The starting design was a 76-residue helical minibinder, modelled with its third helix lying against the aspartate/glutamate leucyltransferase of Pseudomonas.

Target sequence: MTELARLKFYATQPHSCSYLPEEQATTLFLDPSQPMDVHVYADLSEMGFRRSGDHLYRPHCQHCNACVPARIPVAQFTPDRQQKRIFKRNADLQVRPAKPQFSEEYFDLYQRYIEQRHADGDMYPPSRDQFATFLVRDLPFSRFYEFRLEGQLVAIAVTDLLPNGLSAVYTFYEPEEERRSLGRFAILWQINEARRLGLEAVYLGYWIKNCKKMNYKTQYRPIELLVNQRWVVLS

Starting design: RRRTAAEAFAYIQEKYPAFARRLARFIPGVEFDEERRRFVRDERATEEEFQRQLKRLKSLFYFLLGLGVLKEFLNQ

All structures, and the effect of every mutation, were computed rather than measured.

Along the binder's helix 3, L60, F63, L64 and L67 covered a largely aromatic patch formed by the target's T27, F29, P32, S52, H55 and Y57. Polar groups flanked this core: the binder's R56 hydrogen-bonded to the backbone of target P32 and S33, its S59 bonded to target D54 and H55, and its K58 and Y62 engaged target D129. Outside that helix, the binder's R2, F26, P28 and V69 extended the interface. Each variant was made from the best design so far, called the template, and compared with it.

## Variant 1: S59Y

The S59Y variant was predicted to associate less readily than the template. The small serine in helix 3 had hydrogen-bonded to target D54 and H55, whereas tyrosine lay against target T133 and R137. Binder P28, L60 and Y62 also lost contacts, suggesting that the bulky ring disturbed the surrounding fit. Serine was retained.

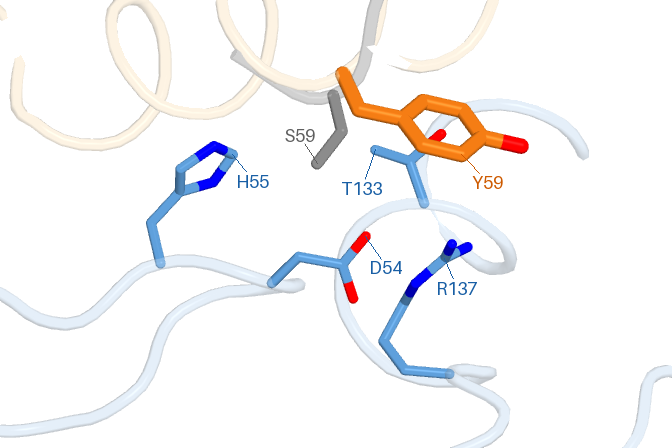
S59Y near target D54, H55, T133 and R137, with the old side chain gray, the new one orange and target residues blue. These views use one predicted model apiece and draw its polar contacts as dashes; the discussion ignores those that don't recur across predictions.

## Variant 2: F26V and R56A

For the variant with F26V and R56A, modelled binding was far worse. F26, in helix 2, had rested against target Y10 and P32, while R56 had bonded to the target's backbone. Valine offers less surface and alanine has no hydrogen-bonding side chain, so either could explain why the variant could not be placed reliably. Neither was kept.

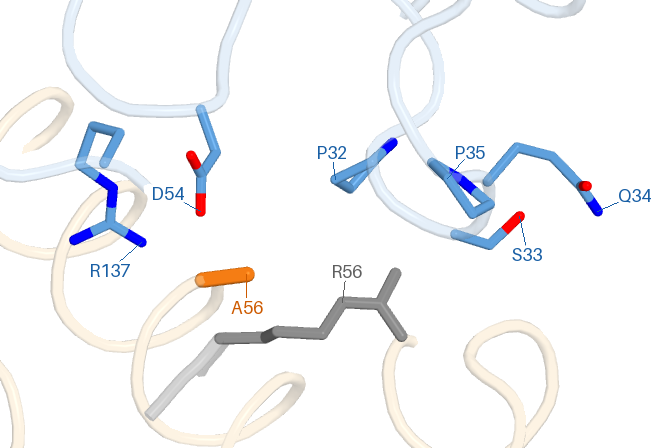
R56A with target P32, S33, Q34 and P35.

## Variant 3: K71E

The prediction for K71E was that binding would be severely compromised. K71, in helix 4, had only grazed target S16 and D122, yet the variant had no well-defined position on the target. Repulsion between glutamate and target D122 was a possible cause, though such slight contacts hardly explained so large a loss. Lysine stayed.

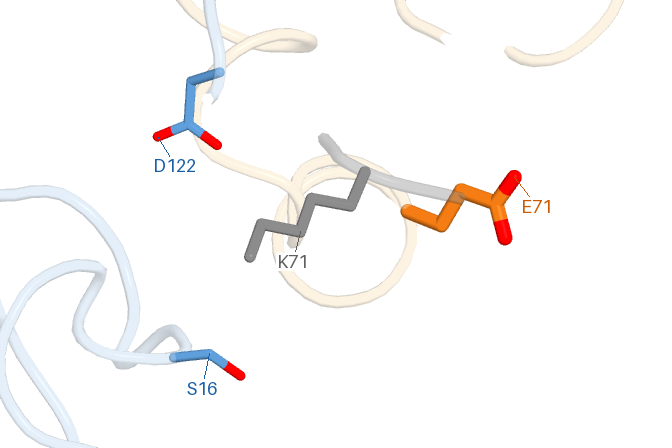
K71E laid onto the template's pose, beside target S16 and D122.

## Variant 4: L60E and G68A

After L60E and G68A, the binder showed a large loss in predicted affinity, and both were dropped. L60 had nestled against target P32 and H55, while the binder's loop residue G68 had just brushed target H15. No dependable binding mode emerged. Burying a carboxylate was probably costly, but alanine might also have strained the loop.

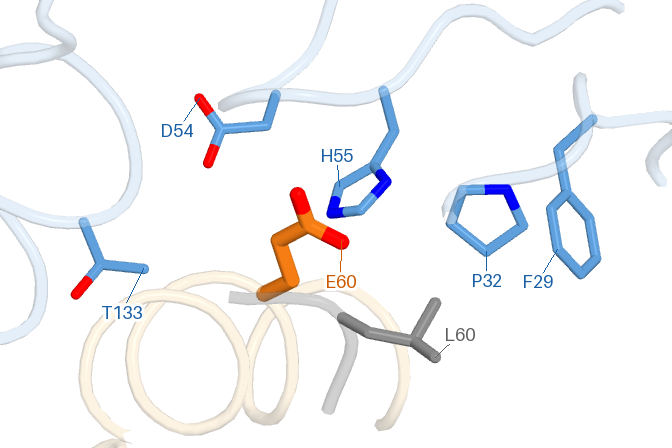
L60E superimposed on the template's pose, near target F29, P32 and H55.

## Variant 5: S59K and F63E

Against the template, the combination of S59K and F63E was computed to bind far more weakly. Lysine replaced the serine that bonded to target D54 and H55, and glutamate replaced the ring seated among target F29, S52, H55 and Y57. The resulting arrangement was uncertain. A charge plausibly suited that aromatic site poorly, although the two effects could not be separated. The template stood.

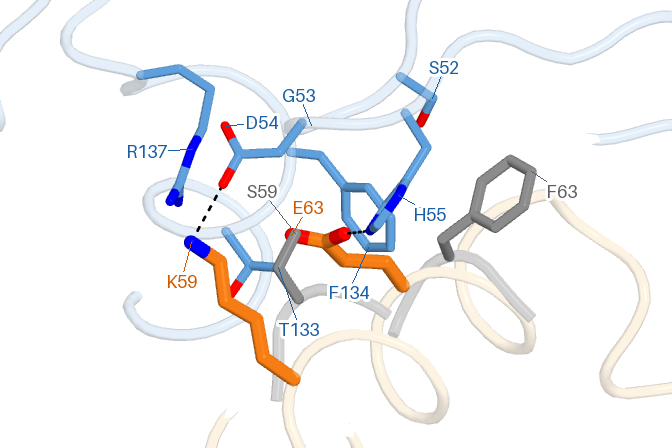
F63E and S59K with target S52, D54, H55, F134 and R137.

## Variant 6: P28S and R56K

P28S and R56K left the design a much weaker binder in the prediction, and were discarded. The loop proline had touched target S33, whose backbone also bonded to binder R56. The variant found no convincing orientation. Serine may have loosened the loop, or lysine, despite keeping the charge, may have failed to reproduce the forked hydrogen bonding of arginine.

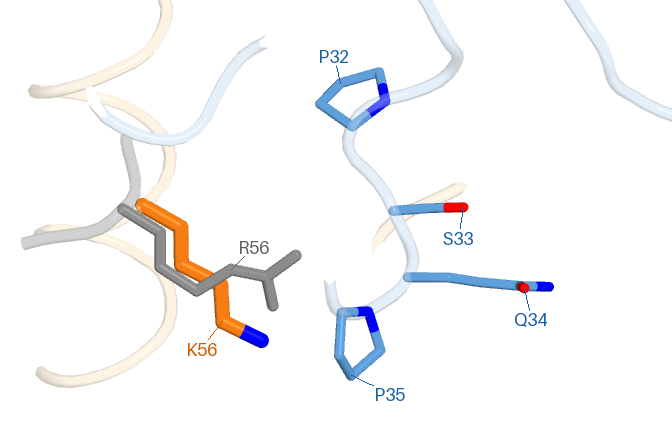
R56K beside target P32, S33, Q34 and P35.

## Variant 7: F63A and G68L

The variant carrying F63A and G68L was expected to associate far less readily than the template. Alanine removed the ring that had met target F29, S52, H55 and Y57, and leucine added bulk to the binder's loop near target H15. The complex could not be modelled with confidence, perhaps owing to a cavity, a distorted turn or both. Neither mutation was adopted.

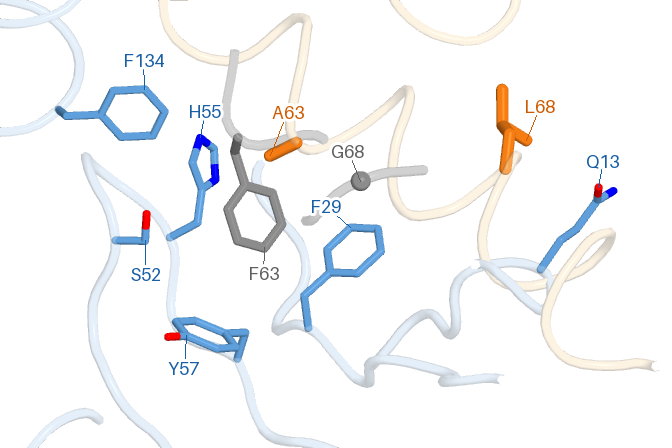
F63A and G68L overlaid on the template's pose, with target Q13, F29, H55 and Y57.

## Variant 8: L60W and Y62M

With L60W and Y62M, the interface was predicted to bind far worse, so the template was unchanged. Tryptophan may have been too large for the space that leucine occupied beside target P32 and H55. Y62 had lain along target D129, Q130 and T133, making a hydrogen bond to D129 that methionine could not supply. The variant's own contacts remained unresolved.

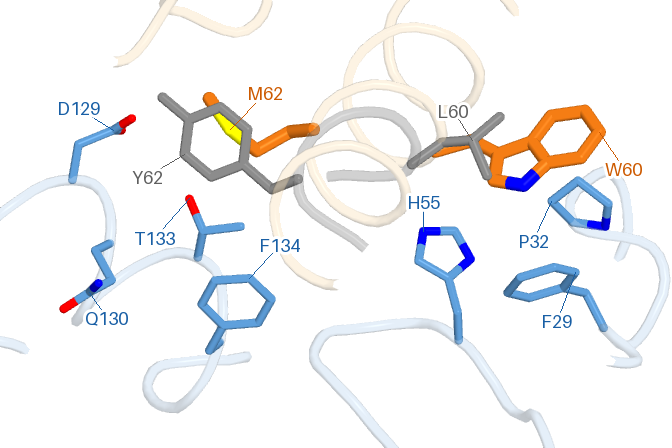
L60W and Y62M with target P32, H55, D129, Q130 and T133.

## Variant 9: F63M

With F63M, binding was expected to be greatly improved, and this variant became the template. Methionine met the same target residues as phenylalanine: F29, S52, H55 and Y57. Its flexible, nonpolar chain may have fitted among them more comfortably than a rigid ring.

Contacts shifted elsewhere too. Binder R2 exchanged its hydrogen bond to the backbone of target Y124 for one to G121 and gained a salt bridge with target D122, while binder T4 settled against target P125. Hydrogen bonds from binder R56 to target S33 and from binder S59 to target D54 were lost.

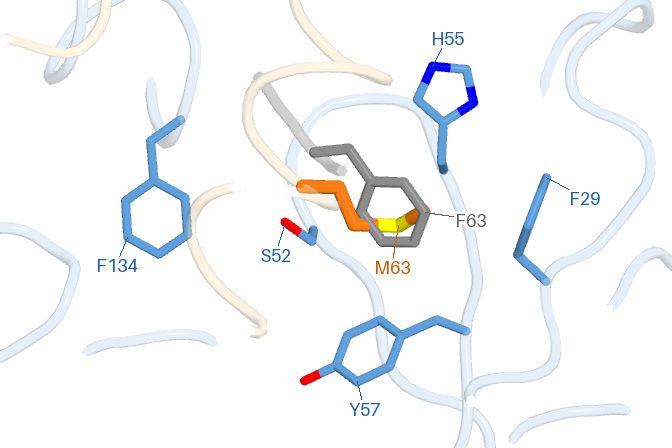
F63M among target F29, S52, H55, Y57 and F134.

## Variant 10: F26L and G66F

After F26L and G66F, the binder gained predicted affinity, and both entered the template. Leucine kept contact with target Y10 and P32, but position 26 lost its contact with target F29 and a backbone hydrogen bond to target S33. In helix 3, G66 had scarcely reached target S16's neighbor S18 and D122, whereas phenylalanine pressed against target M123, Q130 and F134. This added nonpolar contact plausibly outweighed the losses, which included those of binder T4 with target P125 and binder L67 with target T27, but neither mutation was tested alone.

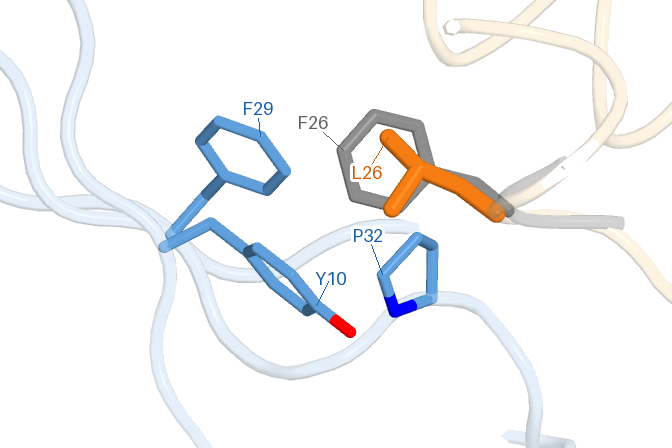
F26L beside target Y10, F29 and P32.

## Variant 11: T4A and V69S

Relative to the template, T4A with V69S gave far weaker computed binding, and the pair was rejected. Binder position 4 lost a faint contact with target P125. In helix 4, serine still met target T12 and H15, as valine had, and binder L67 regained target T27. The contacts did not explain the loss, although valine's nonpolar surface may have mattered.

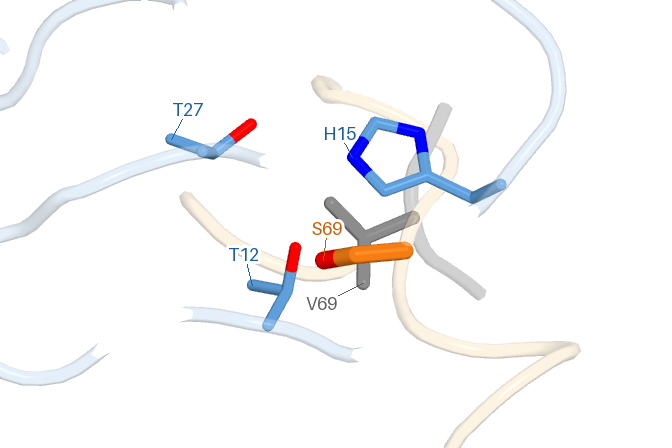
V69S with target T12, H15 and T27.

## Variant 12: R3W and L67N

R3W and L67N made the design a weaker predicted binder and were set aside. Tryptophan, like the loop arginine before it, only skimmed target Y124 and P125. Asparagine stayed against target Y57 but lacked the backbone hydrogen bond that L67 had made to target S18. A polar amide may also have been a poorer partner for the aromatic ring.

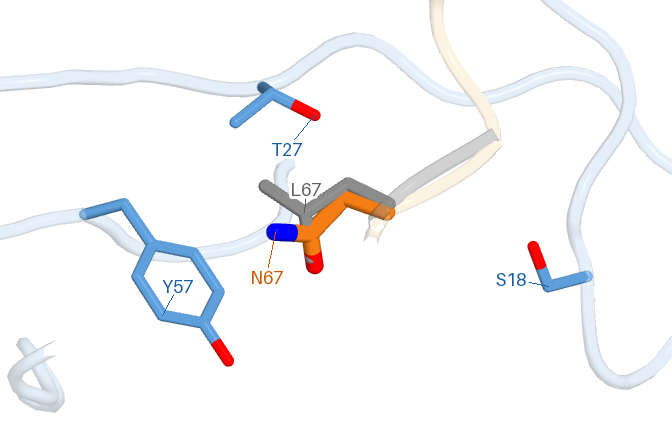
L67N with target S18, T27 and Y57.

## Variant 13: F66Y

The F66Y variant was modelled to associate about as readily as the template. Tyrosine remained against target M123 and Q130 and added a hydrogen bond to Q130, but lost contact with target F134. The gain and loss apparently cancelled, and phenylalanine was kept.

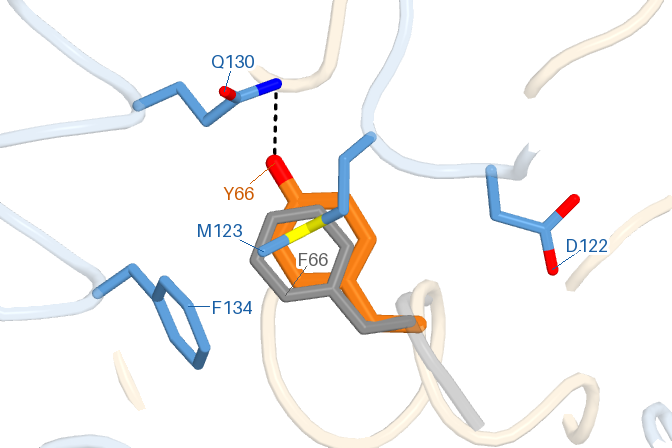
F66Y among target D122, M123, Q130 and F134.

## Variant 14: L64A

For the L64A variant, predicted binding was far worse, and leucine stayed. L64 had touched target F29 in the starting design but only grazed target T12 in the template, too little to explain why the variant lacked a reliable placement. Leucine may have braced helix 3 or its interface side chains.

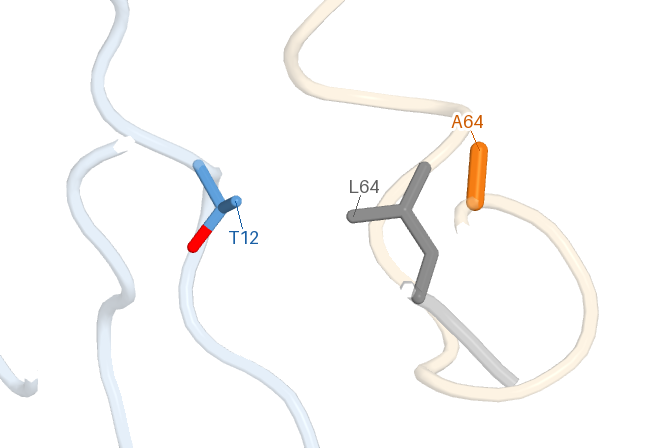
L64A near target T12.

## Variant 15: T4L and Y62Q

Together, T4L and Y62Q were expected to compromise binding severely, and were not carried forward. T4 had been marginal to target P125, whereas Y62 had bonded to target D129 and lain against Q130 and T133. The variant's position was uncertain. As in variant 8, loss of the tyrosine was a plausible cause, but again a second mutation prevented attribution.

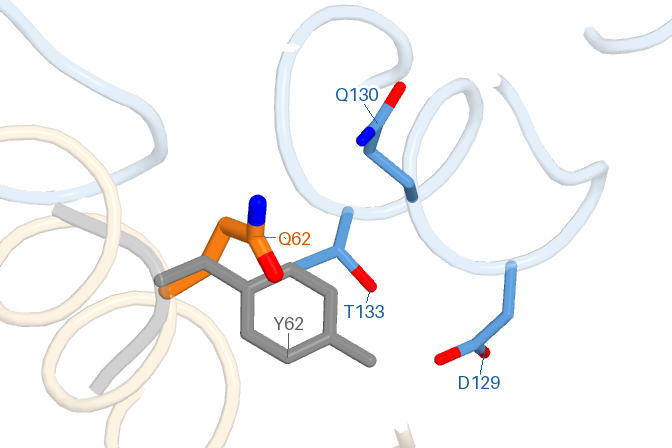
Y62Q with target D129, Q130 and T133.

## Variant 16: L54F and F73Y

After L54F and F73Y, the binder showed a gain in computed affinity, and both joined the template. Neither position 54 in helix 3 nor position 73 in helix 4 touched the target consistently, before or after. Any benefit was presumably indirect, perhaps through the binder's own packing, and could not be assigned to either mutation.

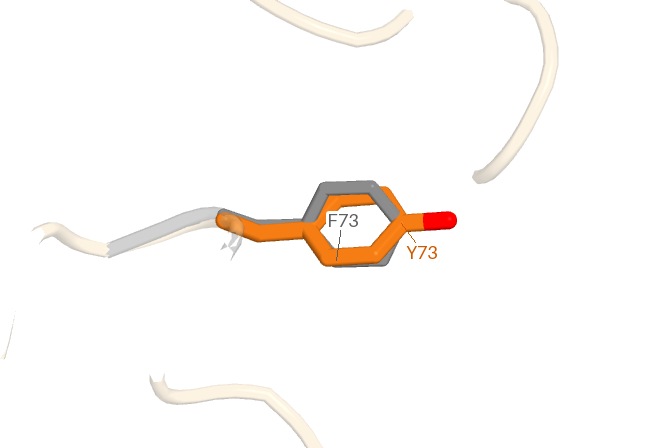
F73Y, with no target residue close enough to be drawn.

## Variant 17: L26E and L65A

Compared with the template, L26E with L65A was predicted to bind far more weakly, and neither was retained. L26 had covered target Y10, F29 and P32. Glutamate kept only P32 and brought its negative charge close to target D31, probably a double penalty. Alanine at 65 lost a glancing contact with target D122 and may also have contributed. Binder M63 gained contact with target H55, evidently without compensating.

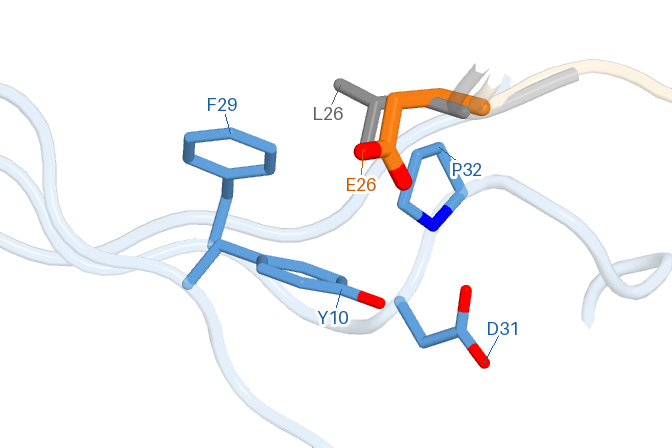
L26E with target Y10, F29, D31 and P32.

## The final design and the target's preferences

The best design was variant 16, carrying F26L, L54F, F63M, G66F and F73Y. Its interface was modelled with confidence, and it was predicted to bind far better than the starting design.

Final design: RRRTAAEAFAYIQEKYPAFARRLARLIPGVEFDEERRRFVRDERATEEEFQRQFKRLKSLFYMLLFLGVLKEYLNQ

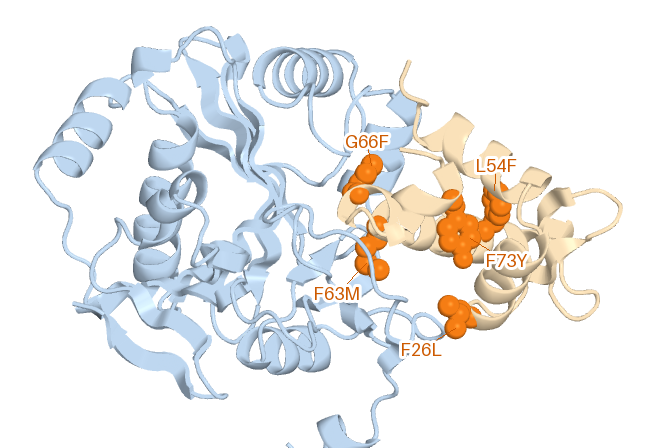
The final complex, with the target pale blue, the binder pale orange and side chains that differ from the start as orange spheres.

The predictions favored a nonpolar core over the target's F29, P32, H55 and Y57, supplied by binder leucines at 26, 60 and 67 and by methionine at 63, the only mutation that helped when made alone. They also favored designs with an aromatic ring at binder position 66, either phenylalanine or tyrosine, facing target M123 and Q130, and with the binder's L64 and V69 intact. Around this core, the preferred binder kept R2 and R56 bonded to the target's backbone, a small serine at 59 beside target D54, and K58 and Y62 paired with target D129.

The predictions disfavored tyrosine at binder position 59, alanine at 64 and glutamate at 71. Less certainly, because the mutations came in pairs, they argued against glutamate at 26, 60 or 63, polar residues at 67 or 69, and replacing the binder's R56, Y62 or G68.